# An antibody Fv at the surface of Spiroplasma MsrB

The starting design is an antibody Fv modelled with both variable domains against peptide methionine sulfoxide reductase MsrB from Spiroplasma. All structures and binding effects here are computed rather than measured, and may be mistaken.

Target sequence: MSNKWKKYDVDELTDLEYEVAINSSTEPPFQNKYWDEKRKGIYVDILSGEPLFISSNKFDSGCGWPSFTRPINDDLINEIEDNSYNMKRIEVRTKNSNIHLGHVFKDGPINDGGLRYCINSASLRFIPIEEMEKEGYSEYIKLVK

Starting design: VH: QVQLQESGPGLVKPSETLSLTCTVSGFSLTVYGIHWVRQAPGKGLEWLGVIDTGGNATYNTPFTSRLTISVDTSKNQFSLKLSSVTAADTAVYYCARLISKDGAHWGQGTLVTVSS VL: EIVLTQSPDFQSVTPKEKVTITCRASQSILLFLHWYQQKPDQSPKLLIKHISKLVSGIPSRFSGSGSGTDFTLTINSLEAEDAATYYCQQHYTKPWTFGQGTKLEIK

Predicted starting complex, target first:
């Protein structure tokens, strides 16, 4: 089950991908792979290939990172209180690979549940809809249309 | 070549603020965060906190009320400030680029003694 | 907070013998366990990252193994320069923590 998607070892990550996904760093705003990605497709865990977000839930938040209203499956995301700078933020990490994704905020679109998942591109790999069947993500194609 | 160097006063009086600077070179501050770790004489290593590339700091629980970690990217410098010190804060203080893809890089450490 | 407990705290060892140091985590930490060596008056030196990945420049007599909560650092043929204190470290979740250390001395 967990081996049906292409997996990567930590040594295959770029330095930035390692520092973000493994060491919980944040990449620069507006200078990352997917902040302005508009194509239909799926965003998966950079290491495990696990499906995390779909383009149908992506929106322009102005924050400089890819933003989503919700993950594909809430059960695969851990939320952790983050008290940096005397502010309470909620860090989100993957459950099965424990990589840092980013943070979730309650200032998202009200009509879509009010949440904004502000996610580092360096923790994700994007697969456009036309590649999804080939890459083993056929069951998610109906969700990105 | 990655280099980290701690500097600051070696002696601090009780109840005052311990201030240290870490000057870095040889790597991008847009990619790598910096950690602070200390070691009391004859004791083990204690993680104090980290500041990430966005300037966000996270602190070990016992230090959340006393510790400030910051960065000045124009000077390639990181700062640590620990307020209200006691003799228990006597330690060698390290700045480090901890676990990265190519390993780890530590400063030489600087001993800070808290004494009247 | 994740507690790492090393065993033993101290060990007198003979050159050329196999040495095993253990580290037990208070919960599962996946691949987020690393090993450091520290000699007197020196900064810690990373030996092994992610359980078993030997860092470039570290002698092959060092190895790491384990999973879940139980991890092991092995020195397969101890040399005199291996007398040091060894620490495991986790970065599964903040705060990141170190084990209490294992001091090896040459007998």
């Amino acid at each position: 089950m967990s081996n049906k998607w292409k997996k990567y070892d930590v040594d295959e990550l770029t330095d930035l991908e390692y520092e973000v996904a493994i060491n919980s760093s944040t990449e620069p705003p507006f200078q990352n792979k997917y902040w302005d990605e508009k194509r239909k497709g799926i965003y998966v865990d950079i290491l495990s290939g696990e499906p995390l977000f779909i383009s149908s839930n992506k929106f322009d938040s102005g924050c400089g990172w890819p933003s989503f209203t919700r993950p594909i499956n809430d059960d695969l995301i851990n939320e952790i209180e983050d008290n940096s700078y005397n502010m309470k933020r909620i860090e989100v990490r993957t459950k099965n690979s424990n990589i840092h994704l980013g943070h979730v905020f309650k200032d998202g679109p009200i009509n879509d549940g009010g949440l904004r998942y502000c996610i580092n591109s360096a923790s994700l790999r994007f697969i456009p809809i036309e590649e999804m069947e080939k890459e083993g993500y056929s069951e998610y194609i109906k969700l990105v249309k | 070549q990655v280099q980290l160097q701690e500097s600051g006063p070696g002696l601090v009086k009780p109840s005052e603020t311990l201030s240290l600077t870490c000057t870095v070179s040889g790597f991008s501050l847009t990619v790598y965060g910096i950690h602070w770790v200390r070691q009391a004489p004859g004791k083990g290593l204690e993680w104090l906190g980290v500041i990430d590339t966005g300037g966000n700091a996270t602190y070990n629980t016992p230090f959340t009320s006393r510790l400030t970690i910051s960065v000045d990217t124009s000077k390639n410098q990181f700062s640590l400030k620990l307020s209200s010190v006691t003799a228990a804060d006597t330690a060698v203080y390290y700045c480090a680029r901890l676990i990265s893809k190519d390993g780890a890089h530590w400063g030489q450490g600087t001993l800070v003694t808290v004494s009247s | 907070e994740i507690v790492l407990t090393q065993s033993p705290d101290f060990q007198s060892v003979t050159p050329k013998e196999k040495v095993t140091i253990t580290c037990r985590a208070s919960q599962s930490i996946l691949l987020f366990l690393h090993w450091y060596q520290q000699k007197p008056d020196q900064s810690p030196k990373l030996l092994i990252k992610h359980i078993s990945k030997l860092v470039s420049g570290i002698p092959s007599r060092f190895s790491g193994s384990g999973s879940g909560t139980d991890f092991t650092l092995t020195i397969n043929s101890l040399e005199a320069e291996d007398a040091a204190t060894y620490y495991c470290q986790q970065h599964y979740t903040k705060p990141w923590t170190f084990g209490q250390g294992t001091k090896l001395e040459i007998k």

Numbering is sequential along each chain. Binder residues are marked heavy-chain or light-chain, and unmarked residues belong to the target.

The heavy chain lies along the target helix bearing Asp15, Leu16, Tyr18, Glu19 and Asn23. The light chain spans Asp9, Val10 and Asp11, the helix at Tyr18, Ile22 and Asn23, and a loop carrying Ser97 and Asn98. Each variant is made from, and compared with, the template, meaning the best design so far.

## Heavy-chain loops and the light-chain framework

The first variant swaps heavy-chain asparagine 56 to aspartate in CDR-H2, where the asparagine grazes target Tyr85 and Arg89. In the prediction, this appears to have little effect on binding, and the template stays. The aspartate forms a salt bridge with Arg89, perhaps offset by a lost hydrogen bond between light-chain His91 and the Ile22 backbone.

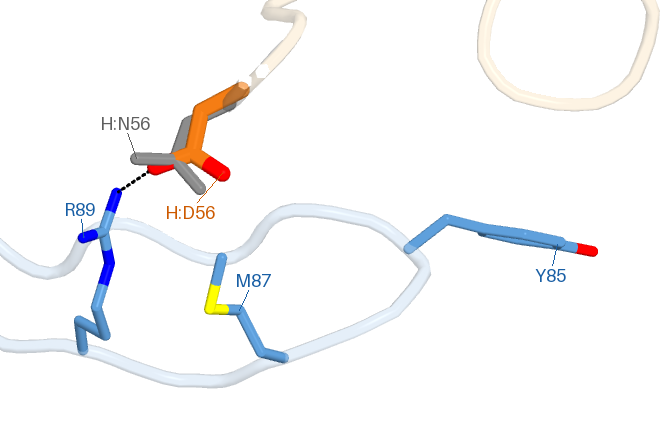
Heavy-chain asparagine 56 to aspartate, with the old side chain gray, the new one orange and target Tyr85, Met87 and Arg89 blue. The close-ups each come from a single predicted structure, whose polar contacts are dashed; the description keeps to bonds found in a majority of the models.

Heavy-chain isoleucine 99 to tryptophan comes with light-chain lysine 49 to serine. The CDR-H3 isoleucine rests on Tyr18 and hydrogen-bonds to Asn23 through its backbone, while the framework lysine brushes Asp11. With both in place, the binder is predicted to fall far short of the template. No reliable pose emerges, so contacts cannot explain the loss.

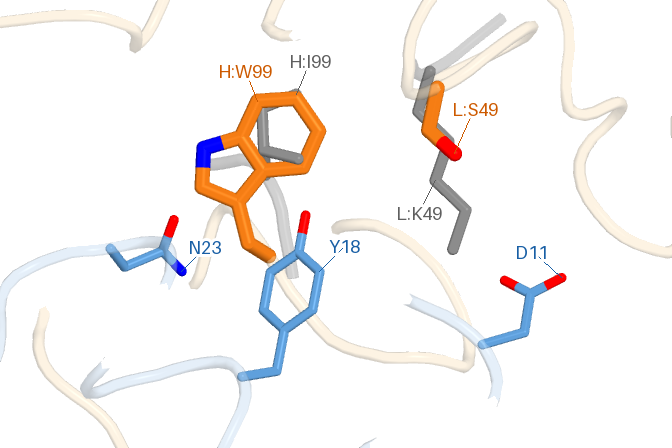
Heavy-chain isoleucine 99 to tryptophan and light-chain lysine 49 to serine, with target Asp11, Tyr18 and Asn23.

## CDR-L1 and its surroundings

Light-chain phenylalanine 32 to tyrosine is paired with light-chain tyrosine 92 to tryptophan. The phenylalanine lies against Ile22 and Asn98, and the CDR-L3 tyrosine meets Asn98 through packing and a backbone hydrogen bond. The predicted binding outlook is negative. Those contacts persist, and the new tyrosine adds hydrogen bonds to the Ser97 and Asn98 backbone, leaving the decline unexplained.

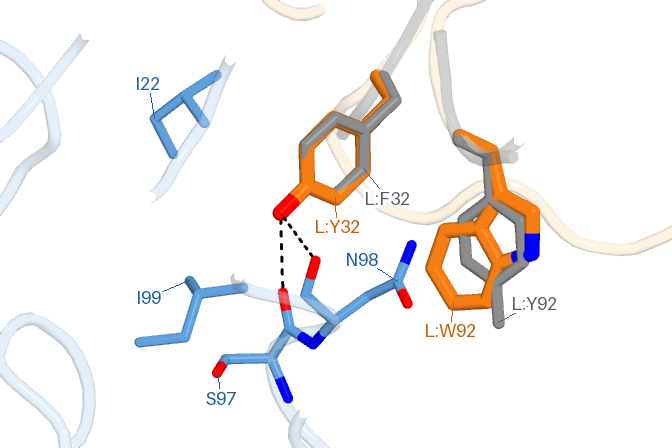
Light-chain phenylalanine 32 to tyrosine and tyrosine 92 to tryptophan, with target Ile22, Ser97, Asn98 and Ile99.

Another variant combines heavy-chain glycine 55 to tyrosine with light-chain phenylalanine 32 to asparagine. The glycine has no stable contact, whereas the phenylalanine covers Ile22 and Asn98. Once these swaps are made, the binder is expected to grip more loosely than the template. The tyrosine finds no partner, the asparagine only skims Asn98, and light-chain His91 loses its hydrogen bonds. Lost aromatic packing is a plausible cause, though neither swap is isolated.

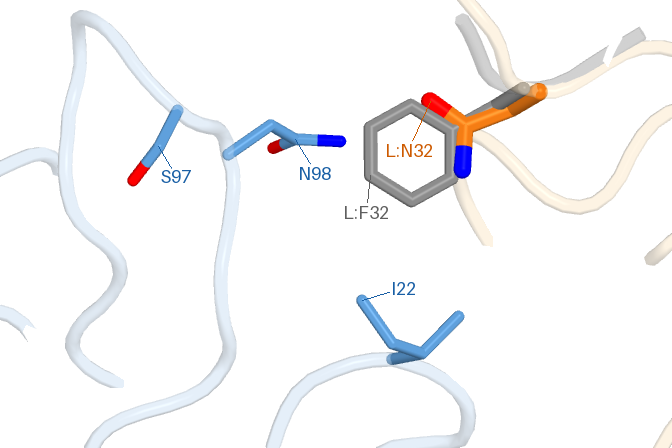
Light-chain phenylalanine 32 to asparagine, with target Ile22, Ser97 and Asn98.

Light-chain leucine 31 to phenylalanine changes a CDR-L1 residue that only just reaches Val10. Relative to the template, it makes a better predicted binder and is carried forward. The ring settles against Val10 and Ile22, although light-chain Phe32 gives up its own Ile22 contact. The larger side chain probably covers this hydrophobic patch more fully.

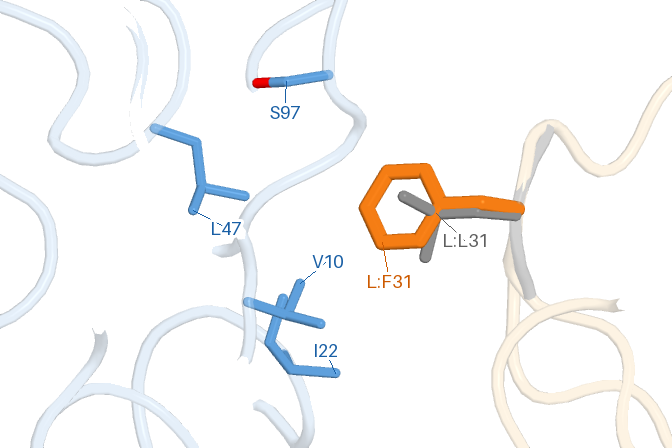
Light-chain leucine 31 to phenylalanine, with target Val10, Ile22, Leu47 and Ser97.

## CDR-H3, CDR-H2 and CDR-L3

Heavy-chain isoleucine 99 to proline accompanies light-chain tyrosine 92 to phenylalanine. The isoleucine touches Tyr18 and Asn23, and the tyrosine touches Asn98. The sequence containing both is predicted to bind about as tightly as the template, which stays. Both backbone hydrogen bonds and the Asn98 packing survive, suggesting that the hydroxyl is dispensable. The proline misses Tyr18, and light-chain His91 loses its Ile22 packing and Asn23 bond.

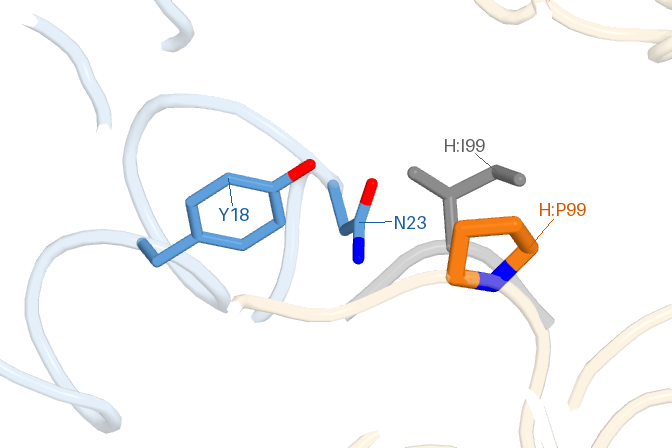
Heavy-chain isoleucine 99 to proline, with target Tyr18 and Asn23.

Heavy-chain glycine 54 to valine alters a CDR-H2 position with no lasting target contact. It appears to leave predicted binding unchanged and is not kept. The valine merely brushes Thr26, probably burying too little surface to matter, while light-chain His50 loses its packing against Tyr18.

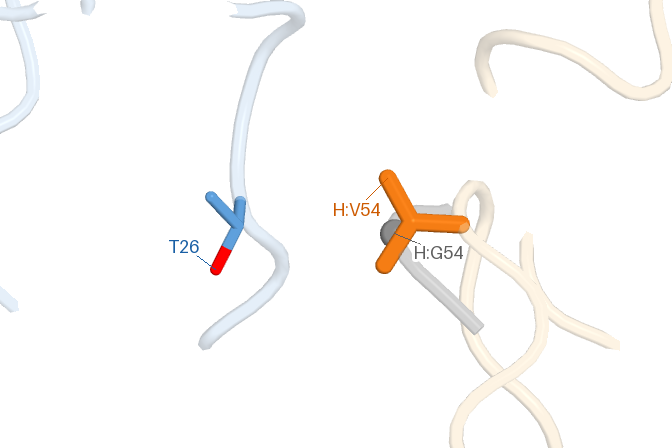
Heavy-chain glycine 54 to valine, with target Thr26.

Heavy-chain serine 100 to threonine comes with light-chain tryptophan 96 to tyrosine. The serine lightly touches Tyr18, Glu19 and Asn23, and the tryptophan grazes Asn23. With these in place, the binder is predicted to outbind the template, and both are carried forward. The threonine keeps the same light contacts, the tyrosine makes no steady ones, and light-chain Phe32 regains Ile22. The benefit may come indirectly from loop packing and cannot be assigned to either swap.

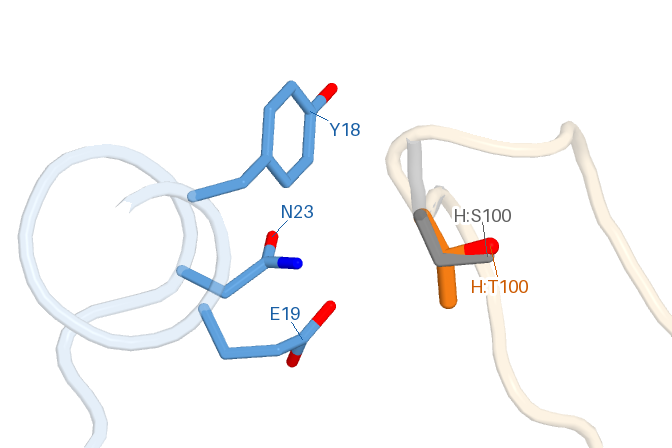
Heavy-chain serine 100 to threonine, with target Tyr18, Glu19 and Asn23.

Light-chain proline 95 to arginine replaces a CDR-L3 residue with no stable target contact. The computed binding outlook is neutral, and the template stays. The arginine also finds no partner. Light-chain Lys94 gains a salt bridge with Asp82, possibly balanced by lost heavy-chain contacts with Asp15, Leu16 and Thr26.

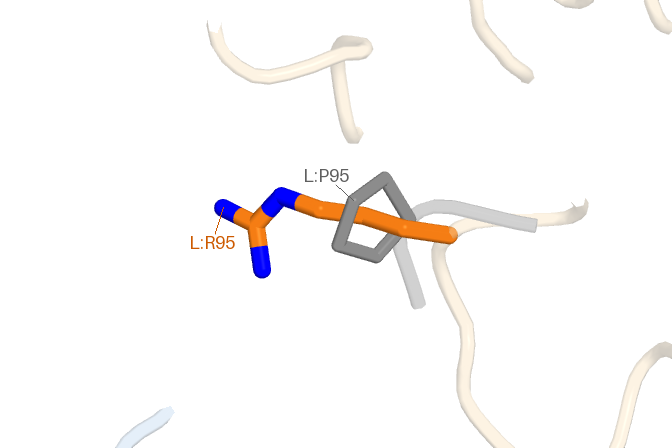
Light-chain proline 95 to arginine, with no target residue near enough to be drawn.

## CDR-L2 and the acidic patch

Light-chain histidine 50 to arginine changes a residue that sits against Val10 and Tyr18 and hydrogen-bonds to the latter. Once it is made, the binder is expected to grip far more loosely than the template. The arginine keeps Val10 and pairs with Asp11 but leaves Tyr18. Light-chain Lys53 loses Asp9, light-chain Phe31 loses Ile22, and heavy-chain Val31 loses Glu19. A compact ring seems to suit this site better than a long cation.

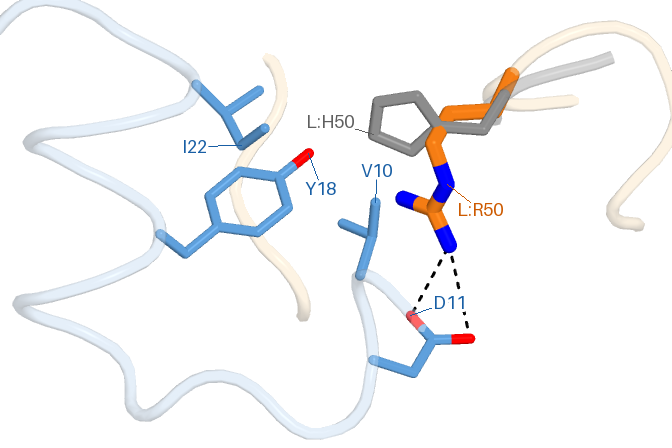
Light-chain histidine 50 to arginine, with target Val10, Asp11, Tyr18 and Ile22.

Light-chain lysine 53 to arginine is combined with light-chain tyrosine 92 to glutamate. The lysine forms salt bridges with Asp9 and Asp11 and lies along Val10 and Asp11, while the tyrosine rests on Asn98. Relative to the template, the pair makes a much poorer predicted binder. The salt bridges remain and the glutamate adds a hydrogen bond to Asn98, but both positions lose their packing. Light-chain Leu30 and Phe32 also slip off Ser97 and Asn98, suggesting that polar bonds cannot replace close fit here.

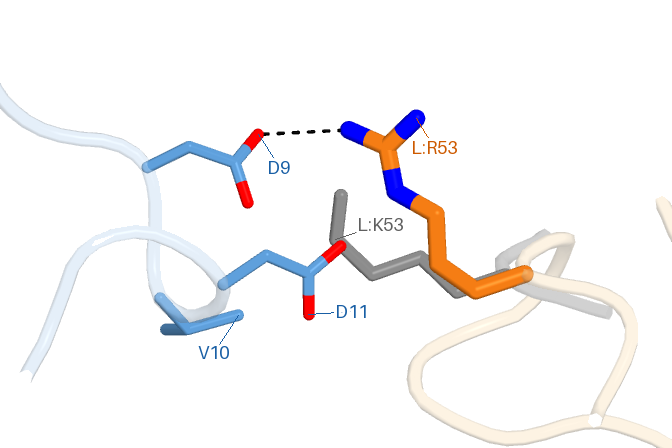
Light-chain lysine 53 to arginine, with target Asp9, Val10 and Asp11.

## The heavy chain along the helix

Heavy-chain isoleucine 99 to methionine changes a residue whose contact in this template is a backbone hydrogen bond to Asn23. The resulting sequence is predicted to bind with similar tightness and is not kept. The bond persists, as it does with proline, so the backbone may matter most here. Heavy-chain Val31 and Thr53 lose their contacts without evident cost.

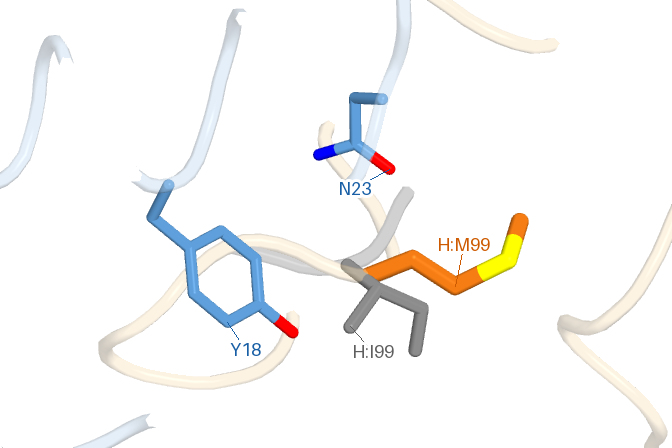
Heavy-chain isoleucine 99 to methionine, with target Tyr18 and Asn23.

Heavy-chain tyrosine 32 to phenylalanine alters a CDR-H1 residue that hydrogen-bonds to Asp15 and leans on Glu19. It appears to have little effect on modelled binding, and the template stays. The new ring lies against both Asp15 and Glu19, which may compensate for the missing hydroxyl.

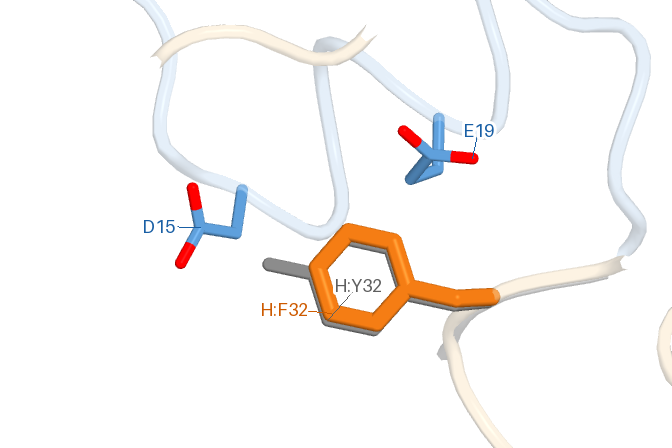
Heavy-chain tyrosine 32 to phenylalanine, with target Asp15 and Glu19.

## Across the light-chain face

Light-chain lysine 53 to threonine revisits the residue that bridges Asp9 and Asp11 and rests on Val10. With it in place, the binder is predicted to underperform the template. Threonine scarcely reaches Asp11, and the lost salt bridges and packing probably explain why a short, neutral side chain suits this acidic patch less well.

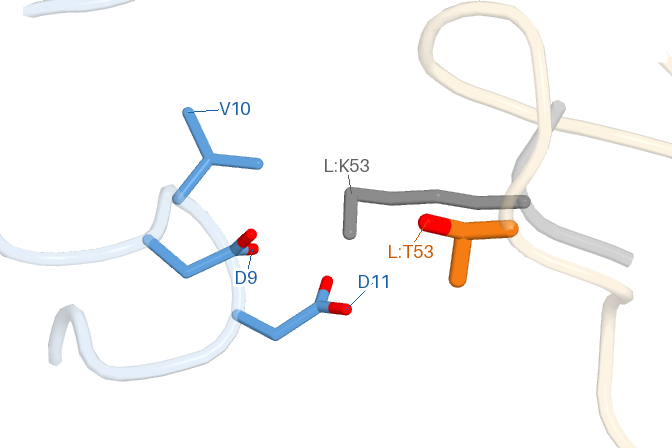
Light-chain lysine 53 to threonine, with target Asp9, Val10 and Asp11.

Light-chain histidine 91 to asparagine changes a CDR-L3 residue that presses on Ile22 and hydrogen-bonds to its backbone and to Asn23. The predicted binding outlook is positive, and the variant becomes the template. Asparagine retains only the Asn23 bond. The smaller amide may fit with less strain, but the contacts alone do not explain the gain.

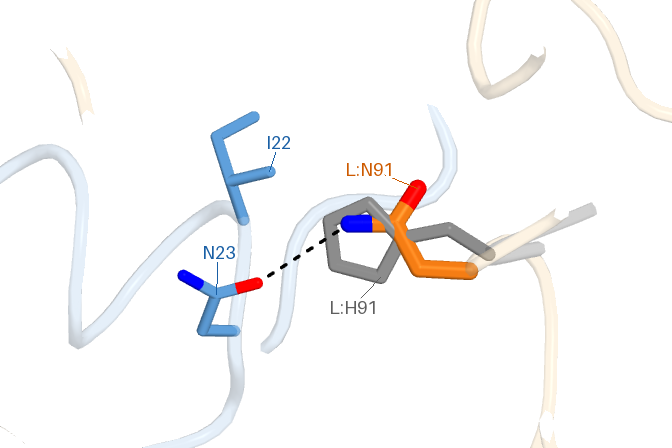
Light-chain histidine 91 to asparagine, with target Ile22 and Asn23.

Heavy-chain threonine 100 to glutamine is paired with light-chain phenylalanine 32 to tyrosine. The threonine skims Tyr18 and Glu19, and the phenylalanine covers Ile22 and Asn98. Once both are made, the binder is expected to hold more loosely than the template. The glutamine hydrogen-bonds to Glu19 and the tyrosine to the Ser97 and Asn98 backbone, while heavy-chain Ile99 loses packing against Tyr18. Both variants with this tyrosine decline, hinting at a cost of burying its hydroxyl, though neither isolates it.

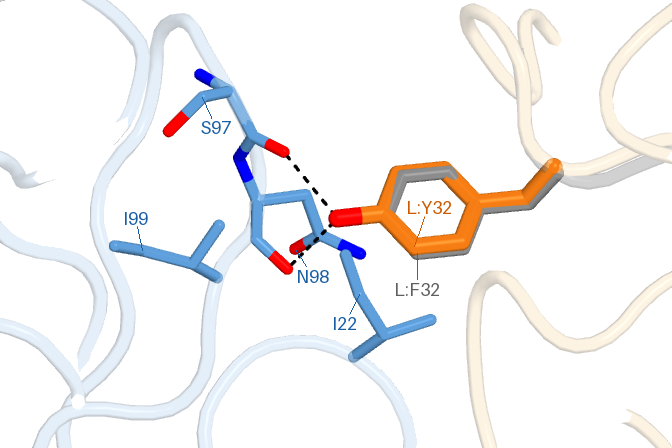
Light-chain phenylalanine 32 to tyrosine, with target Ile22, Ser97, Asn98 and Ile99.

Light-chain leucine 30 to aspartate replaces a CDR-L1 residue resting on Ser97. The sequence containing it is predicted to bind more loosely than the template. Aspartate makes only glancing contact with Ser97, probably because a short carboxylate prefers water to the surface that leucine covers.

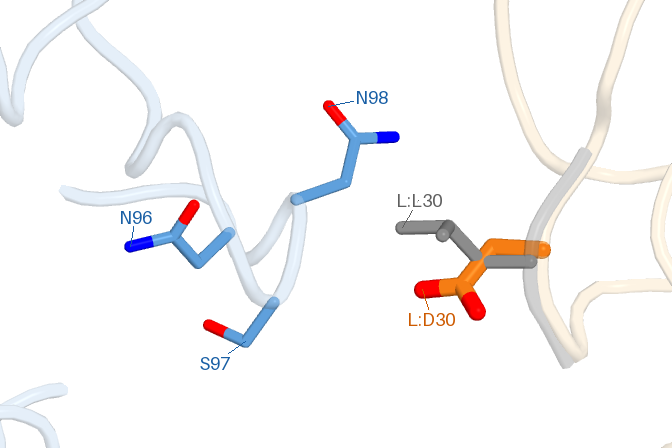
Light-chain leucine 30 to aspartate, with target Asn96, Ser97 and Asn98.

## The whole interface

The best design carries heavy-chain serine 100 to threonine together with light-chain leucine 31 to phenylalanine, histidine 91 to asparagine and tryptophan 96 to tyrosine. It is predicted to bind far better than the start, with a confidently modelled interface.

Final design: VH: QVQLQESGPGLVKPSETLSLTCTVSGFSLTVYGIHWVRQAPGKGLEWLGVIDTGGNATYNTPFTSRLTISVDTSKNQFSLKLSSVTAADTAVYYCARLITKDGAHWGQGTLVTVSS VL: EIVLTQSPDFQSVTPKEKVTITCRASQSILFFLHWYQQKPDQSPKLLIKHISKLVSGIPSRFSGSGSGTDFTLTINSLEAEDAATYYCQQNYTKPYTFGQGTKLEIK

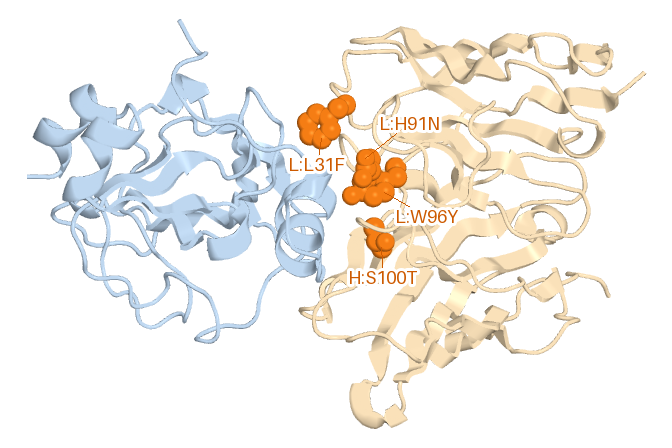
The final complex, with the target pale blue, the binder pale orange and side chains that differ from the start as orange spheres.

The predictions favor close light-chain packing: leucine at 30 against target Ser97, phenylalanine at 31 over Val10 and Ile22, and phenylalanine at 32 against Ile22 and Asn98. They also favor light-chain His50 at Tyr18, light-chain Lys53 across Asp9 and Asp11, a small amide at light-chain 91 for Asn23, and tyrosine or phenylalanine at light-chain 92 for Asn98. Heavy-chain Thr100 and light-chain Tyr96 are supported only as a pair.

Along the helix, heavy-chain 32 accepts tyrosine or phenylalanine, and heavy-chain 99 keeps its backbone bond to Asn23 as isoleucine, methionine or proline. Heavy-chain Val31 and Lys101 also contact the target but are untested.

The predictions argue against aspartate at light-chain 30, arginine at light-chain 50 and threonine at light-chain 53. Paired swaps cast less certain doubt on replacing light-chain Phe32 or Lys49, on arginine at light-chain 53, on glutamate or tryptophan at light-chain 92, and on tryptophan at heavy-chain 99. Overall, they favor preserving a snug fit over adding hydrogen bonds or salt bridges.